# Fitting a minibinder to transposase IS401

The starting binder, a helical protein of 94 residues, covers a largely helical surface of transposase IS401, where nonpolar side chains lie among charged ones. All structures here are modelled, and every verdict on binding is a prediction drawn from them, not a measurement.

Target sequence: MIKNERSSLPGIGGRKVLSLIMAEMKRENIRMGRDAFFDLLRENHLLIRHHKIKIITTNSRHWYRKYPNLIRGIQLLRPHQLWVSDITYVTTSEGHLYLSLITDAYSRKIIGWNISNKLEADGAVSALEMALTQLPADKAAGLIHHSDRGVQYCCDKYISKLRSFSIHISMTENSDPLENAIAERVNGILKTEWLNKSALTTKYDTALKISGIIEAYNTKRPHLSINMMTPEAAHSSEGDLPRKWKNYWKENNNKIMQDEKNKLPTLDIQSQFSKA

Starting binder: MLEELIAKGIVRMVKLIIYEDLSDEKKSVYAQMIEILLSQDEENFKISEEKMSDFADLMDEILELIKNQDDETAKELFEIFESEEFQNIFERKN

The predicted pose of the binder on its target:
């Protein structure tokens, strides 16, 4: 039932485009009618939307002070300008564990983590303490910590720790998880590329594997959003790390697009979008 | 005119889904891109002529990169396509 929500009829602009699609399919000799077209979309959409039971990791219904979003329009030019935090779950044979992560938004490096049996503030504080051991004393000025409004991030223990370092406190303002997109992307990478492929057993064995996974992520996994650098390499860099699809394209498919590259301008996708 | 470019891009994605030997992951990425484009209001298709050329070039590059990369990189490219930063190329009205 829920899986069919994206099969709704398109809006007025989409209806005009649909008419043009049908005409273009005829020009290309593709024998596909409107119904078959929407069947194709629905069938292929469902290939990766099968959903397991979701473990809730955020409790925003509490009385602690909540903080505004400070990161709209932020420009990241070095490590230790913005830290993003999130709590996710890890499924083991012994049940679920909770992984607290702190990620540097510039470099995408995981700089603090903790795994725990319980969804409690102590796990988040432990991850924060790990990150703080890596913070150079002269970089704390102006540092922003960004999280959801979960009770773990709003509690006195966590807030006091941030304040003791003069770190600015930022939180999502809507229930939209895209307001913490960097943290969501890191979670997805860890789960898809490592955790879902691992046999996780005891808490001790899981913590050992997660440590190795985080080290591999930091040192070996390149990111398009940081100029195809690993997080560790980007964490030693400064300056604008442009998201250049042409540079990524050249590094991975140098010969395929040679004629088209000669005609295409170099695009700075982030610069183009920020002009809006 | 933007609608024509979008329609051609969508038909190209349909051809990729049907005729290319793609993983289920990539087929789903293309299907989701098509659904996002179809869900737009007519007002969201209004962009300047300069941005229209940039959009066409960008679309061609994204579709080829998705086709030619591993599945995790294809998902990373889709996330850029889904982002508010990319969606703002349409000069959306609030």
């Amino acid at each position: 039932m829920i899986k069919n929500e994206r099969s709704s009829l398109p809006g007025i602009g989409g209806r005009k485009v649909l008419s043009l699609i049908m005409a273009e399919m005829k020009r290309e000799n593709i024998r596909m009618g409107r119904d078959a077209f929407f069947d194709l979309l629905r069938e292929n959409h469902l290939l990766i939307r099968h959903h397991k039971i979701k473990i809730i990791t955020t409790n925003s219904r509490h009385w602690y002070r909540k903080y505004p979003n400070l990161i709209r329009g932020i420009q990241l030019l070095r490590p230790h300008q913005l830290w993003v935090s999130d709590i996710t779950y890890v499924t083991t044979s012994e049940g679920h564990l909770y992984l607290s992560l702190i990620t540097d938004a510039y470099s995408r490096k995981i700089i603090g983590w903790n795994i725990s049996n319980k969804l409690e503030a102590d796990g988040a504080v432990s991850a924060l303490e790990m990150a703080l051991t890596q913070l150079p004393a002269d970089k704390a000025a102006g540092l922003i910590h960004h999280s959801d409004r979960g009770v773990q991030y709003c509690c006195d223990k966590y807030i006091s720790k941030l304040r003791s370092f003069s770190i600015h406190i930022s939180m999502t303002e809507n229930s939209d998880p895209l307001e913490n997109a960097i943290a969501e992307r890191v979670n997805g990478i860890l789960k898809t590329e490592w955790l879902n492929k691992s046999a996780l057993t005891t808490k001790y064995d899981t913590a050992l594997k997660i440590s190795g996974i985080i080290e591999a992520y930091n040192t070996k996994r390149p990111h398009l959003s940081i100029n195809m650098m690993t997080p560790e390499a980007a964490h030693s860099s400064e300056g604008d790390l442009p998201r250049k699809w042409k540079n990524y394209w050249k590094e991975n498919n140098n010969k395929i697009m040679q004629d088209e590259k000669n005609k295409l301008p170099t695009l700075d996708i982030q610069s183009q979008f920020s002009k809006a | 005119m933007l609608e024509e470019l979008i329609a051609k891009g969508i038909v190209r994605m349909v051809k990729l889904i049907i005729y290319e030997d793609l993983s289920d992951e990539k087929k789903s990425v293309y299907a989701q891109m098509i659904e996002i484009l179809l869900s737009q209001d007519e007002e969201n298709f209004k962009i300047s002529e300069e941005k229209m050329s940039d959009f066409a070039d960008l679309m061609d590059e994204i579709l080829e990169l998705i086709k030619n990369q591993d599945d995790e990189t294809a998902k990373e490219l889709f996330e850029i396509f889904e982002s508010e930063e990319f969606q703002n190329i349409f000069e959306r009205k609030n």

Mutations are always in the binder, and target residues are marked as such. Each mutant is built from and compared with the reference, the best design so far.

## Mutant 1

Q: What do A7L, E25F, Q32Y and D57W do?

A: Together they are predicted to be very harmful. The mutant has no reliable pose, so its contacts are unknown. In the reference, A7 in helix 1 rests against target L20 and I21, Q32 against target H45 and D57 against target L264, while E25 grazes target I48. All the replacements are bulkier, so crowding is plausible.

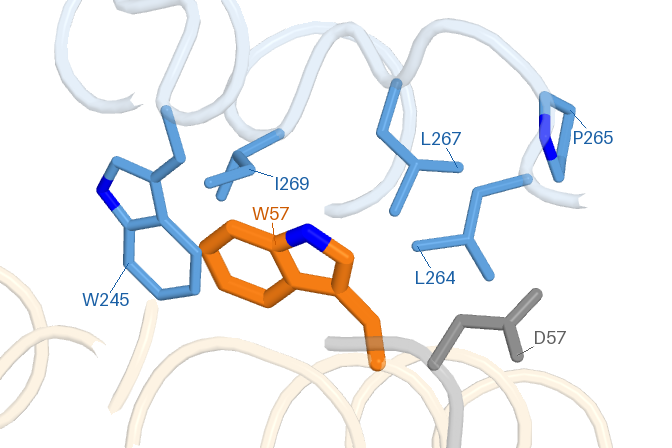
D57W on the earlier pose near target W245 and L264, with the old side chain gray, the new one orange and target residues blue. Each close-up shows one of several predicted models, with close polar atoms joined by dashes; only those that persist from model to model count as bonds in the text.

## Mutant 2

Q: How does the binder fare with F45V, D54W, E79D and F86V?

A: Predicted binding is about unchanged, and the reference stays. The pose shifts, and W54 in helix 3 reaches target L178. However, the smaller valines lose F45's contact with target G13 and V17 and F86's with target W245, and the shorter D79 loses a salt bridge to target R185. Gains and losses may cancel.

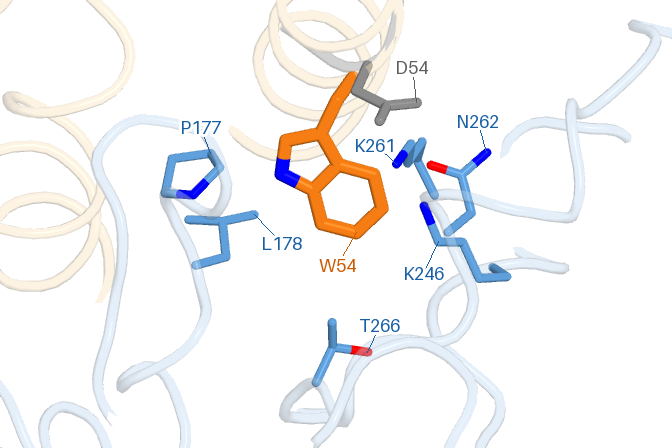
D54W near target P177 and L178, with the old binder overlaid on the new pose.

## Mutant 3

Q: What follows from L63M, E64S and N68D, around the end of helix 3?

A: This mutant is predicted to bind better and becomes the reference. None of these positions had a steady contact. Now M63 lies against target W249, S64 hydrogen-bonds to target E193, and D68 forms a salt bridge with target K197. Serine probably suits the acidic E193 better than glutamate does. The pose also shifts, pairing binder R12 with target E24 and E28.

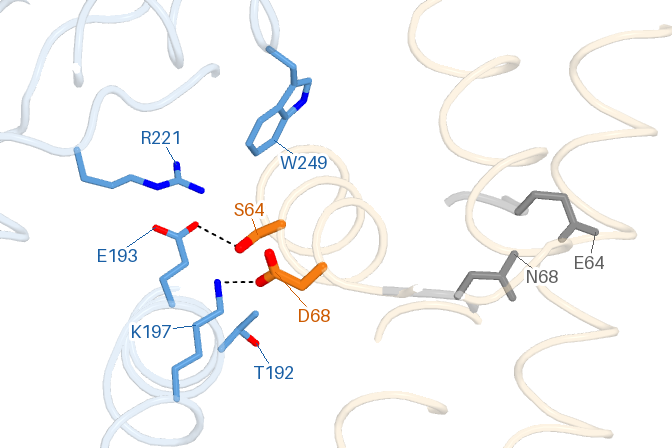
E64S and N68D near target E193 and K197, with the old binder overlaid on the new pose.

## Mutant 4

Q: What is the effect of G9I, E42W, E50Q and Q69E?

A: The set is computed to be strongly favorable and is carried forward. The contacts do little to explain why. I9 and E69 have no steady partner, Q50 only brushes target I74, and loop residue 42 trades contact with target I12 and G13 for a glancing touch on V17. Replacing flexible glycine might steady helix 1, but that is conjecture.

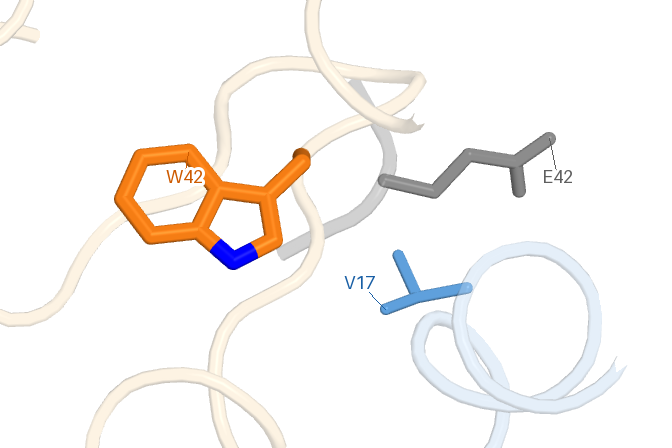
E42W near target V17, with the old binder overlaid on the new pose.

## Mutant 5

Q: What happens with R12K, E35M, D60E and E61Q?

A: Predicted binding is far worse. K12 loses arginine's salt bridges to target E24 and E28, and M35 adds packing but gives up a hydrogen bond to target H45. In helix 3, E60 keeps the salt bridge to target R221, while neutral Q61 trades the one to target R185 for hydrogen bonds to target G188 and T192. Losing charge pairs may outweigh these gains.

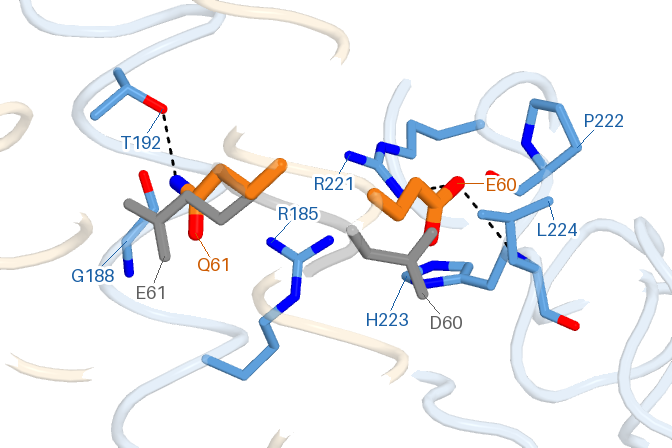
D60E and E61Q near target R185, G188, T192 and R221.

## Mutant 6

Q: How do E25K, A31L, L58M and K67S affect the design?

A: They are computed to be highly unfavorable. In helix 2, K25 loses glutamate's faint contacts, and the larger L31 meets target L40 and N44 instead of N44 and H45. M58 and S67 retain only traces of contact with target R185 and W249, respectively. The pose moves and binder R12 loses its salt bridges, perhaps because position 31 has little room.

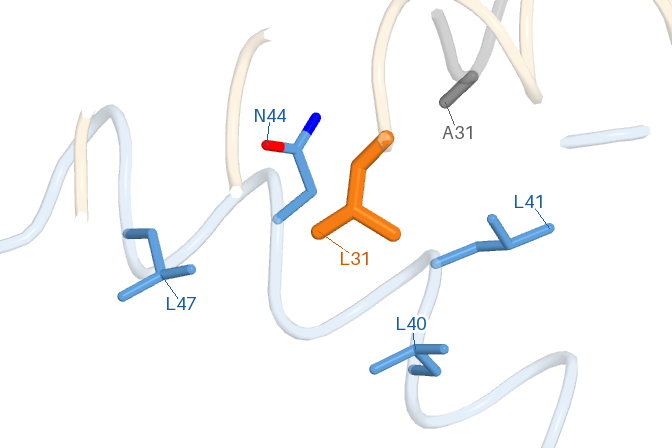
A31L near target L40 and N44, with the old binder overlaid on the new pose.

## Mutant 7

Q: What comes of A7V, S53N, E82I and R92L?

A: The mutant is predicted to bind much worse, and no dependable pose emerges. In the reference, binder S53, E82 and the backbone of R92 hydrogen-bond to target R108, N247 and R243, respectively. As with A7L, enlarging A7 may crowd target L20 and I21, though neither mutation is tested alone.

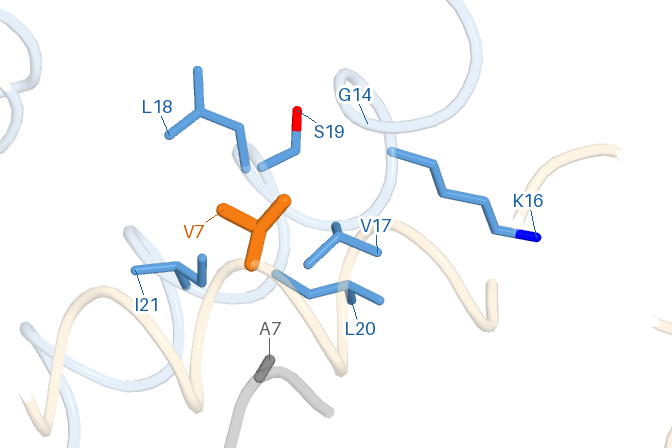
A7V on the earlier pose near target V17, L20 and I21.

## Mutant 8

Q: How does the design respond to A31T, A56H, E61M and F90Y?

A: These mutations are predicted to be very harmful. T31 loses contact with target H45, H56 with target L224, and uncharged M61 loses the salt bridge to target R185. In helix 5, F90 nestled among target L224, R243, K244 and W245, but Y90 keeps only W245. That niche may not accommodate the added hydroxyl.

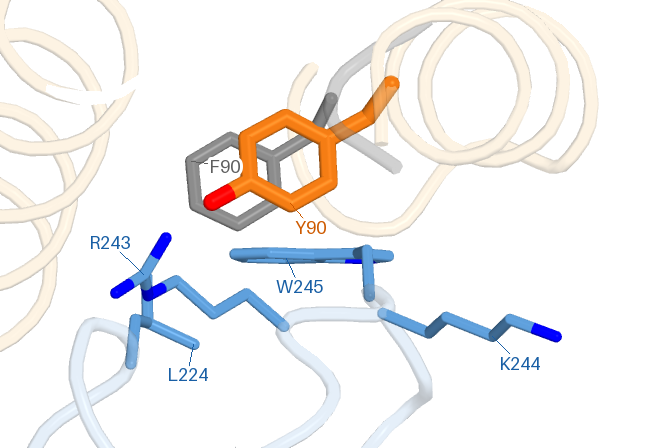
F90Y near target L224, R243, K244 and W245.

## Mutant 9

Q: What do I18E, Y30L, F45I and M63Q bring?

A: The combination is predicted to be helpful and becomes the reference. Like methionine, Q63 lies against target W245, but its amide can also hydrogen-bond, and it engages the backbone of target K246 and Y248. That is a plausible source of the gain, though not an isolated one. Residue 18 switches from target M32 to L40, while positions 30 and 45 still lack steady contacts.

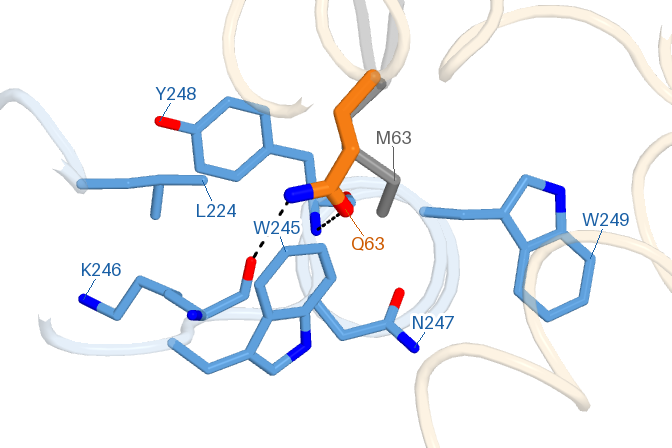
M63Q near target W245, K246 and Y248.

## Mutant 10

Q: What is the result of D24F, A56Q and F90I?

A: Binding is predicted to be far worse. F24 touches target L47 just as aspartate did. In a shifted pose, Q56 leaves target S225 and R243, and I90 loses phenylalanine's whole niche. Alongside F90Y, this suggests a preference for a flat, nonpolar ring, although both mutants also enlarge A56.

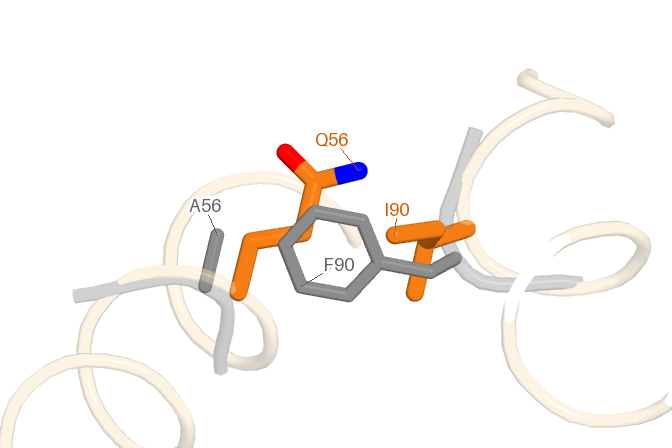
F90I and A56Q, with the old binder overlaid on the new pose and no target residue close enough to draw.

## Mutant 11

Q: Where do S64Y, F78L and E82K lead?

A: The computed outcome is strongly unfavorable. The pose shifts, and Y64 touches target E193 without serine's hydrogen bond. In helix 4, L78 loses the hold on target N247 and W249. K82 loses the hydrogen bond to target N247 and the salt bridge to target K250, which a lysine would be expected to repel.

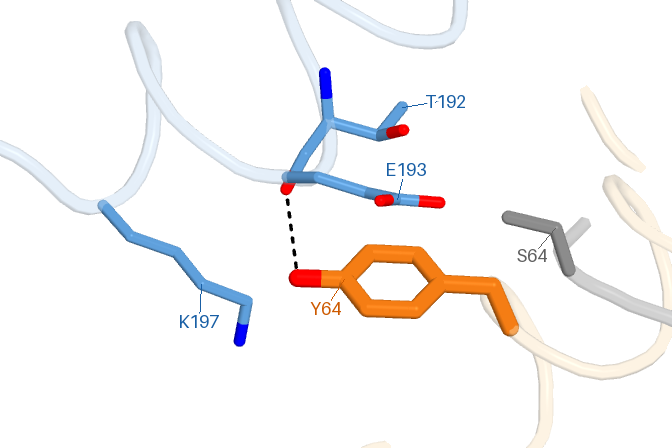
S64Y near target E193 and K197, with the old binder overlaid on the new pose.

## Mutant 12

Q: What changes with E3Y, E25L and K93N?

A: This mutant is predicted to bind much worse. Y3 still rests on target K16 and V17 but has no charge to pair with K16. L25 cannot keep glutamate's hydrogen bond to target N196, and N93, near the binder's tail, drops a salt bridge to target D240. Each mutation removes a polar link, which probably accounts for the decline.

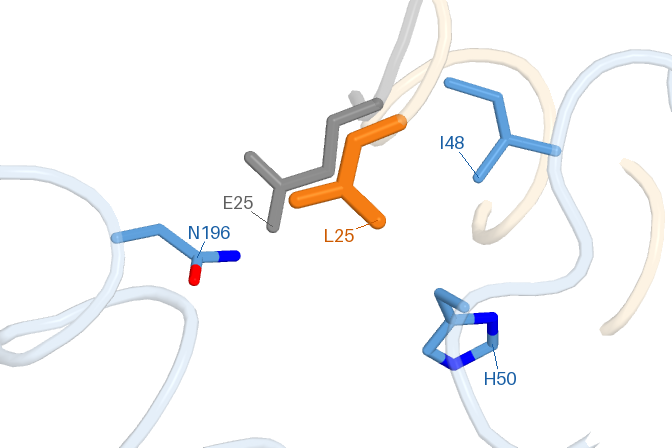
E25L near target I48, H50 and N196.

## Mutant 13

Q: How do A31V, A56R, E69A and E82A turn out?

A: The group is predicted to be severely harmful. V31 keeps its neighbors, but the pose shifts and nearby binder S28 loses its hydrogen bonds to the backbone of target N44 and H45. R56 reaches target W245 but brings positive charge beside target R243, a likely repulsion. Loop residue 69 loses its backbone hydrogen bond to target W249, and A82 loses the links to target N247 and K250.

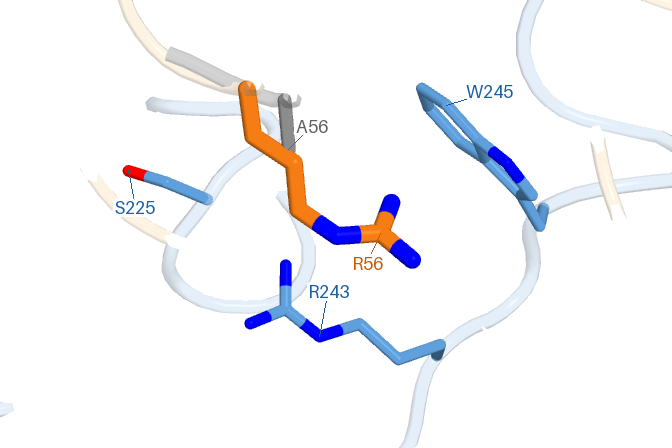
A56R near target S225, R243 and W245.

## Mutant 14

Q: What do E25Y, E76L, F78H and E91D do together?

A: They are computed to be highly unfavorable, even though L76 removes an acid near target E28. Y25 leaves target I48 and N196 for G188. H78 still touches target W249 but loses its backbone hydrogen bond to target N247, and the shorter D91 loses the bond to the backbone of target W245. Binder R12's salt bridges also vanish, so the damage seems widely spread.

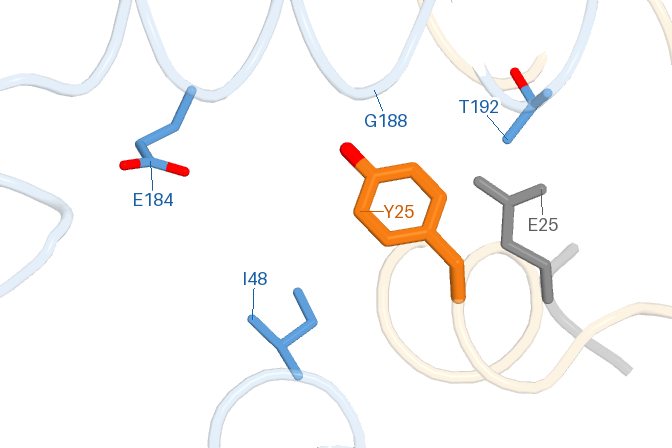
E25Y near target I48 and G188, with the old binder overlaid on the new pose.

## What this target wants

The best design is mutant 9, which also carries the mutations of mutants 3 and 4. It has a confidently modelled interface and is predicted to bind far better than the start.

Final binder: MLEELIAKIIVRMVKLIEYEDLSDEKKSVLAQMIEILLSQDWENIKISEQKMSDFADLMDEIQSLIKDEDDETAKELFEIFESEEFQNIFERKN

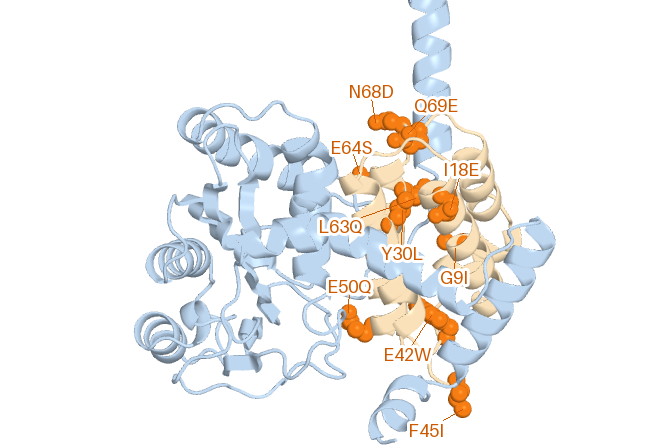
The final complex, with the target pale blue, the binder pale orange and side chains that differ from the start as orange spheres.

Because mutations came in groups, preferences at single positions are inferences. The predictions favor nonpolar binder residues at 10, 11, 14, 34 and 38, covering target I21, M25 and F37. They also favor phenylalanines at binder 78 and 90, against target W249 and W245.

Around these patches, the predictions favor complementary charges: binder acids at 3, 60, 61, 68 and 82 facing target K16, R221, R185, K197 and K250, respectively, with binder R12 facing target E24 and E28, and binder K93 facing target D240. Binder E25, Q63 and S64 supply hydrogen bonds to target N196, the backbone of target K246 and Y248, and target E193.

The predictions disfavor enlarging the binder's alanines at 7, 31 and 56, trading polar partners for nonpolar bulk, and placing positive charge beside target R243 or K250.